# Side-chain swaps in a minibinder against a YkgJ family protein

The target was a YkgJ family cysteine cluster protein from a Thermoprotei archaeon.

Target sequence: MQIKVSKNIRKIKFRCVKCGNCCKAFLYEKWRLELYRNEVEYLEKIGYKDFYYQRSGSFFMRTSSHGCYFLQGNRCQLILRHKWYPWNCSLFPLQLVKTAEIIEIRLNPAAEDICNGIGYGKYLNNRIREIINQVKYFMTYGEPDIYGRRFYSRKDE

Starting binder sequence: NDPRRRLGQRLSLSKANAEAMRAKVRELRRRVRDGEISRAEAEREIREFLRRHPQNGSASDAELRLGAALILQGDPKVLYYAYNGAEQAQ

The two are predicted to dock like this:
Amino acid sequence: MQIKVSKNIRKIKFRCVKCGNCCKAFLYEKWRLELYRNEVEYLEKIGYKDFYYQRSGSFFMRTSSHGCYFLQGNRCQLILRHKWYPWNCSLFPLQLVKTAEIIEIRLNPAAEDICNGIGYGKYLNNRIREIINQVKYFMTYGEPDIYGRRFYSRKDE
Amino acid sequence: NDPRRRLGQRLSLSKANAEAMRAKVRELRRRVRDGEISRAEAEREIREFLRRHPQNGSASDAELRLGAALILQGDPKVLYYAYNGAEQAQ
Repeated sequence: MQIKVSKNIRKIKFRCVKCGNCCKAFLYEKWRLELYRNEVEYLEKIGYKDFYYQRSGSFFMRTSSHGCYFLQGNRCQLILRHKWYPWNCSLFPLQLVKTAEIIEIRLNPAAEDICNGIGYGKYLNNRIREIINQVKYFMTYGEPDIYGRRFYSRKDE
Repeated sequence: NDPRRRLGQRLSLSKANAEAMRAKVRELRRRVRDGEISRAEAEREIREFLRRHPQNGSASDAELRLGAALILQGDPKVLYYAYNGAEQAQ
């Protein structure tokens, strides 16, 4: 299993400006927010229920016409209350594309359209390095490291 | 039954014009954030672009005003159909 990094993403600047739009993007595409089993178990352990559905043996975040289950007032309640969020959310504006032999780190195709933070802040170099390490963990253990991961967004208040 | 989908569909653009609008909106958002122009000024520029490049040709002034505001804001539903509406009708 190899890790590939899309060539163009190193030239992209990003800073979260808390617009909430990425939490709404799942409404209209076949793209769904996959949750890993250990993430579901963590969320159940801290008291949440009915936030996911299952399809073909995988877990996905439940959504409504207004967005993600945890979205309220353009703010993610998991980030606000727990300073934590699912791995696939933490990758935004990047995504993983998996084949049998390659895991590729790419720009999420919706990101430039909906994310107001694209073009601001810092180049994604350190972020890509962190994601590579997270993918190596995932390849070793079959699950994301939910306890050692942080997405850092408070600097831009 | 979905007013934001319908609005996006009425505002849909060709692929070339959608690419031009993407670039314009990104720059307008930067200028609003940095205080160079007001939100109203950015919305006016989006409305003018939409008037010059109609896909469906009949959006009302009210639809253009609401659509420009939602496009500037980054509303995923309006943007999805405005940029990809013809390609998603399958």

All structures and outcomes below were computed from predicted models of the interface, and none was measured.

Trial 1. The binder swaps Pro76Gln/Lys77Val made the modelled interaction much weaker than in the starting design. Pro76, in helix 5, had rested against the target's Asn21, Lys24 and Ile114, whereas Lys77 had no consistent partner. The variant could not be placed reliably on the target. Losing the compact proline ring was a plausible cause, although this trial could not separate the swaps.

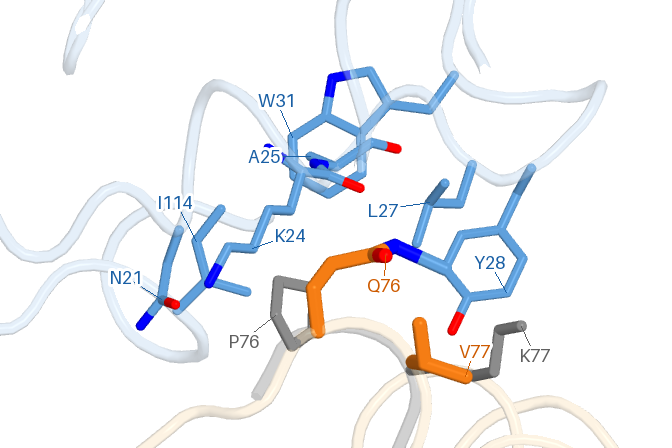
Pro76Gln/Lys77Val near target Asn21, Lys24, Leu27 and Ile114, with old side chains in gray, new ones in orange and target residues in blue. Only one of the repeated predictions is pictured each time, with dashes for its possible hydrogen bonds; only those that persist from model to model count as bonds in the text.

Trial 2. Arg33Gly/Leu72Tyr was inferior to the starting design by the score. Arg33, in binder helix 2, had lain against the target's Tyr120, which glycine only grazed. In helix 4, tyrosine at position 72 made as little contact with target Asn116 as leucine had. A new hydrogen bond from binder Arg22 to target Tyr28 did not compensate. Glycine has no side chain to pack and tends to loosen helices, which may have contributed.

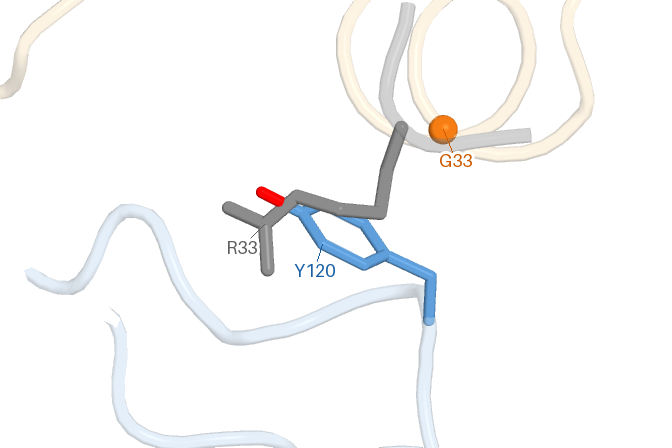
Arg33Gly beside target Tyr120, with the old binder superimposed on the new pose.

Trial 3. Arg29Glu was strongly disfavored by the calculation. The arginine, in binder helix 2, had hydrogen-bonded to the backbone of target Asp113, and without it no dependable binding pose emerged. Glutamate cannot donate such a bond, and its negative charge would probably be repelled by the target's Glu112 and Asp113.

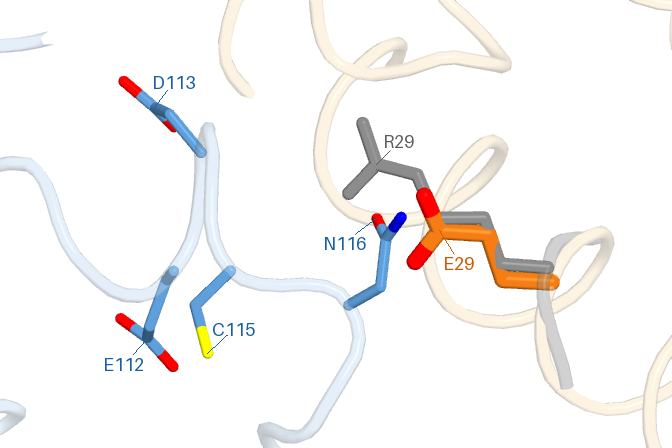
Arg29Glu laid onto the earlier pose, near target Glu112, Asp113, Cys115 and Asn116.

Trial 4. Pro76Glu was predicted to be very harmful, and the starting design remained the current lead. The binder's position on the target became uncertain. Although glutamate might in principle pair with target Lys24, the result suggested that a flexible, charged chain was a poor substitute for a ring nestled between target Asn21 and Ile114.

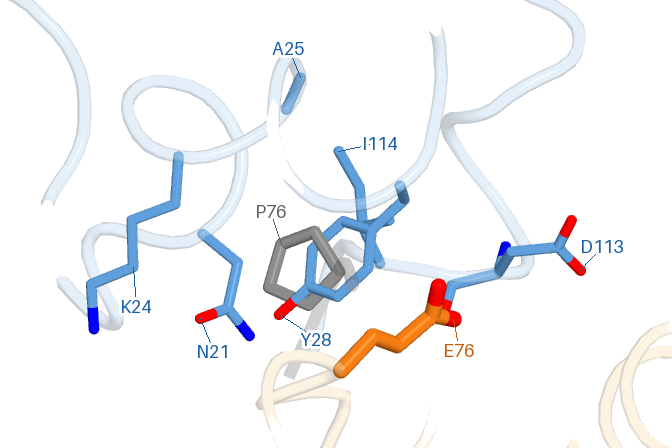
Pro76Glu among target Asn21, Lys24, Ala25 and Ile114.

Trial 5. Lys77Val alone was predicted to be harmless, but brought no clear gain and was not kept. Unlike the lysine, valine settled against target Leu27, and binder Arg4 gained a hydrogen bond to the backbone of target Ser65. Meanwhile, binder Arg26 lost its salt bridge to target Glu112, and binder Pro76 its contact with target Asn21. This apparent even trade pointed to Pro76Gln as the damaging swap in trial 1.

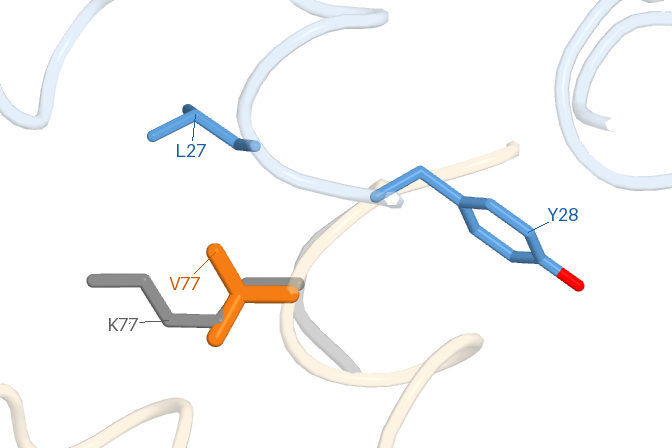
Lys77Val beside target Leu27 and Tyr28.

Trial 6. With Arg33Ala/Asn84Leu, the modelled interaction became much stronger, and this variant became the current lead. Alanine kept the contact with target Tyr120 and added one with Gly119. Leucine, in a binder loop, leaned on target Asp113, where asparagine had made no lasting contact. Binder Arg26 gained a hydrogen bond to the backbone of target Pro109, and binder Arg29 moved its backbone bond from target Asp113 to Cys115. Alanine, small and helix-favoring, may have let helix 2 sit closer while leucine added nonpolar surface, but neither swap was tested alone.

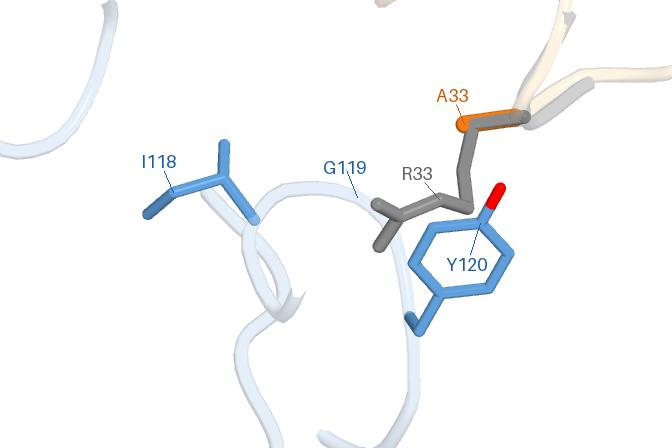
Arg33Ala near target Ile118, Gly119 and Tyr120, with the old binder superimposed on the new pose.

Trial 7. Lys77Thr was superior to the current lead by the score and was carried forward with Ala33 and Leu84. In that lead, Lys77 had lain against target Leu27, whereas threonine formed a hydrogen bond with target Tyr28. Binder Tyr80 gained packing against target Lys30 and Trp31, and the backbone of binder Leu84 bonded to that same lysine, although binder Pro76 lost touch with target Ile114. Threonine resembles valine in shape, so its hydroxyl may explain the benefit, with the caveat that valine was tried in a different background.

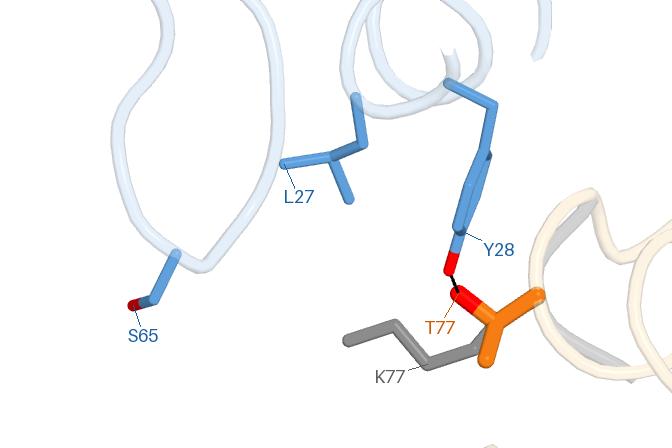
Lys77Thr near target Leu27, Tyr28 and Ser65.

Trial 8. The calculation heavily disfavored Arg22Glu/Pro76Glu relative to the current lead, and gave it no trustworthy pose. Arg22, in binder helix 2, had packed against target Asp113 and formed a salt bridge with it, while binder Pro76 had sat against target Asn21, Lys24 and Ala25. Reversing the charge at position 22 probably introduced repulsion, but Pro76Glu had already been damaging alone and could have accounted for the loss.

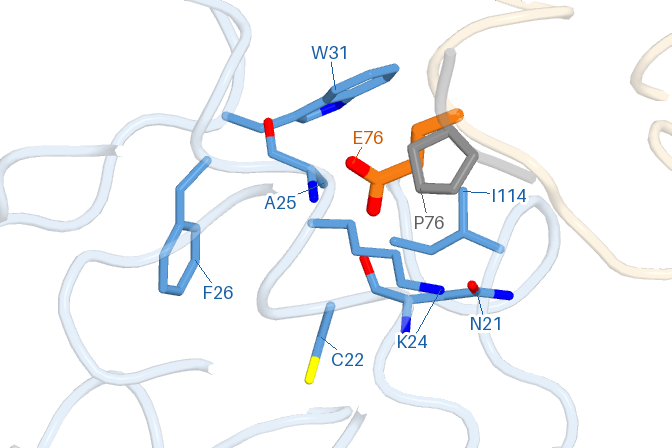
Pro76Glu laid onto the earlier pose, near target Asn21, Lys24, Ala25 and Ile114.

Trial 9. Leu79Glu was far inferior by the score. In the current lead, this helix 5 leucine rested on target Asp113, and the variant had no well-defined placement. Glutamate would have brought one carboxylate close to another in a sheltered spot, where both repulsion and the shedding of water are likely to be costly.

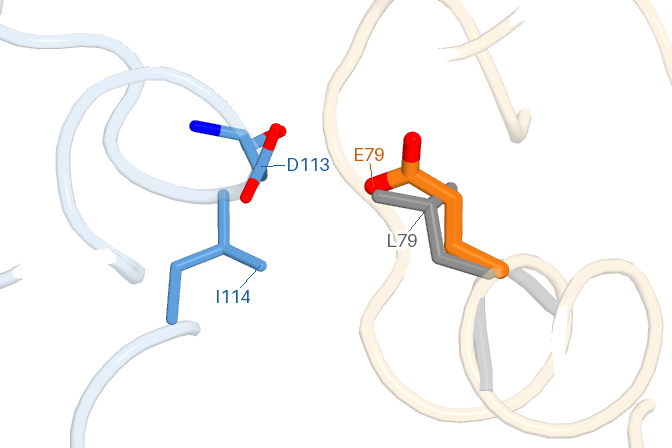
Leu79Glu laid onto the earlier pose, beside target Asp113 and Ile114.

Trial 10. Under Arg22Glu/Tyr80Phe, the modelled interaction weakened sharply, and no reliable complex was obtained. Tyr80, in binder helix 5, had packed against target Tyr28, Lys30 and Trp31. Phenylalanine retained the ring and removed only the hydroxyl, so breaking the salt bridge between binder Arg22 and target Asp113 seemed the likelier cause, though neither swap was isolated.

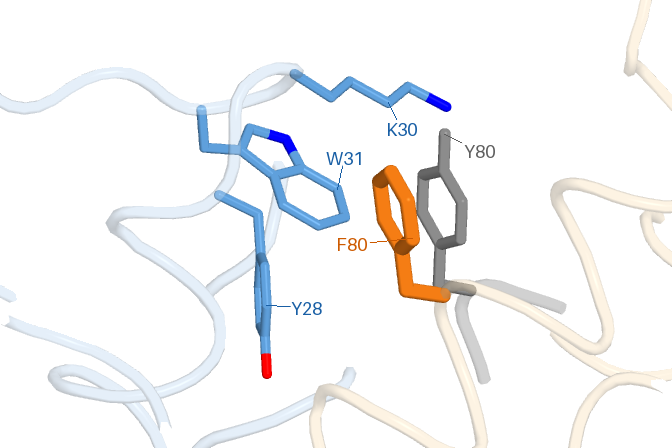
Tyr80Phe beside target Tyr28, Lys30 and Trp31.

Trial 11. Pro76Ala was predicted to be severely harmful. The proline's fit against target Asn21, Lys24 and Ala25 gave way to an uncertain pose. Since alanine is small and uncharged, excess length or polarity could not be the whole explanation for the earlier losses at this position.

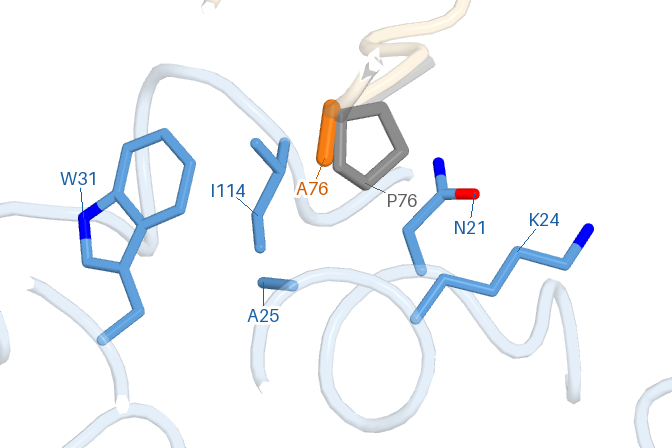
Pro76Ala laid onto the earlier pose, near target Asn21, Lys24 and Ala25.

Trial 12. Pro76Leu also fell far below the current lead by the score, again without a credible pose. A larger nonpolar side chain thus served no better than glutamine, glutamate or alanine. The likeliest reading was that proline supplied both a particular shape and a rigid backbone near the start of binder helix 5.

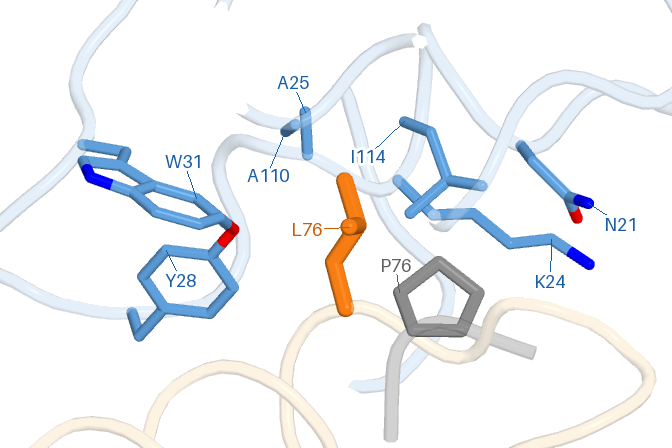
Pro76Leu among target Asn21, Lys24, Ala25 and Ile114.

Trial 13. Arg29Phe/Gly74Trp was disfavored by a wide margin in the calculation, which could not settle on a pose. In the current lead, binder Arg29 hydrogen-bonded to target Asn116 and to the backbone of Glu112 and Cys115, and the backbone of Gly74, in a binder loop, bonded to target Asn21. Phenylalanine could not replace the arginine's bonds, and tryptophan may have crowded or distorted the loop. Either might have sufficed.

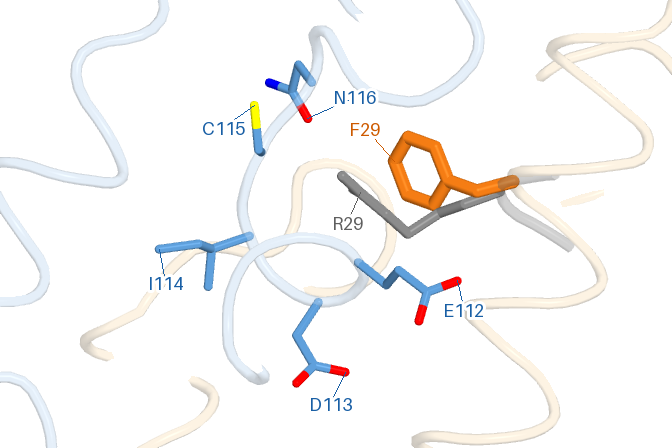
Arg29Phe laid onto the earlier pose, near target Glu112, Cys115 and Asn116.

Trial 14. Arg29Val alone left the modelled interaction far weaker and the binder's placement unresolved. Valine is short and has no side-chain donor for the target's Glu112, Cys115 or Asn116. Because a neutral residue was damaging, as glutamate had been, the site appeared to need arginine's reach and hydrogen bonding, beyond the mere absence of negative charge.

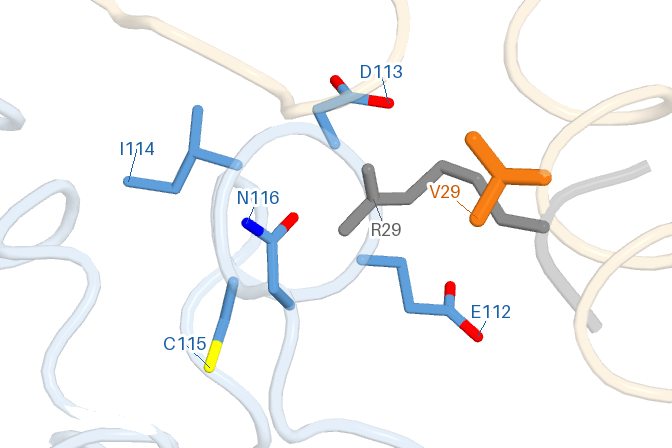
Arg29Val near target Glu112, Asp113, Cys115 and Asn116.

Trial 15. Leu79Tyr was predicted to be very harmful and was not kept. Where leucine had touched target Asp113, tyrosine packed against Trp31, Asp113 and Ile114 and hydrogen-bonded to Asp113. However, binder Arg26 lost its bond to the backbone of target Pro109. Binder Arg29 gave up its bonds to target Cys115 and Asn116, instead packing on Asp113 and bonding to its backbone. The bulky ring may have bought local contacts at the cost of displacing helix 2.

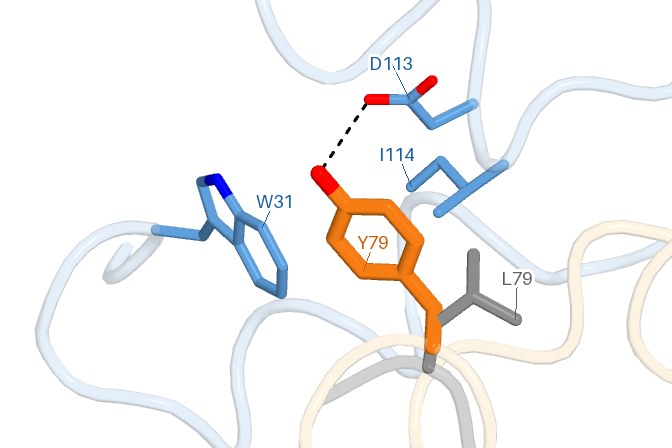
Leu79Tyr beside target Trp31, Asp113 and Ile114.

The best design overall was that of trial 7, which carried Arg33Ala/Lys77Thr/Asn84Leu. It was far superior to the starting design by the score, and its interface was predicted with confidence.

Final binder sequence: NDPRRRLGQRLSLSKANAEAMRAKVRELRRRVADGEISRAEAEREIREFLRRHPQNGSASDAELRLGAALILQGDPTVLYYAYLGAEQAQ

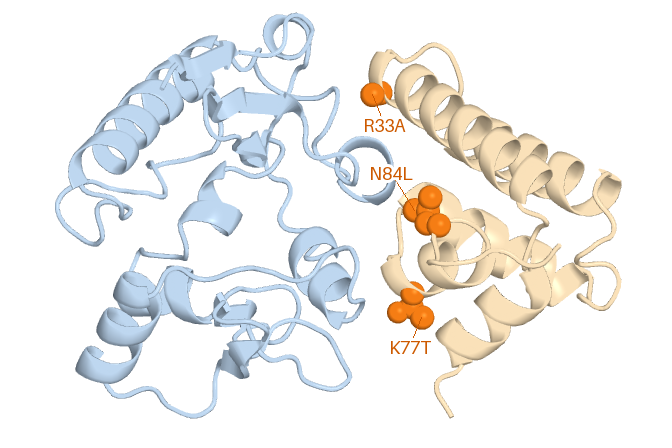
The final complex, with the target in pale blue, the binder in pale orange and the side chains changed from the start as orange spheres.

Against this target, the predictions favored long, positively charged hydrogen-bond donors along binder helix 2. Arg22 and Arg26 paired with the target's acidic Glu112–Asp113 patch, and Arg29 reached the neighboring backbone and Asn116. Of these, only Arg29 was swapped alone, and it tolerated neither replacement. A small alanine at binder position 33, facing target Gly119 and Tyr120, was favored together with Leu84 against target Trp31 and Asp113.

Around binder helix 5, the predictions favored proline at position 76 against target Asn21, Lys24 and Ala25, a small hydroxyl side chain at 77 for target Tyr28, and a medium-sized nonpolar residue at 79. The aromatic rings of binder Tyr80 and Tyr81 packed on target Tyr28, while the backbone of binder Gln73 and Gly74 held target Asn21. The calculations argued against replacing Pro76 or Arg29, placing acidic residues near target Asp113, and adding bulk at position 79, even where it created new contacts.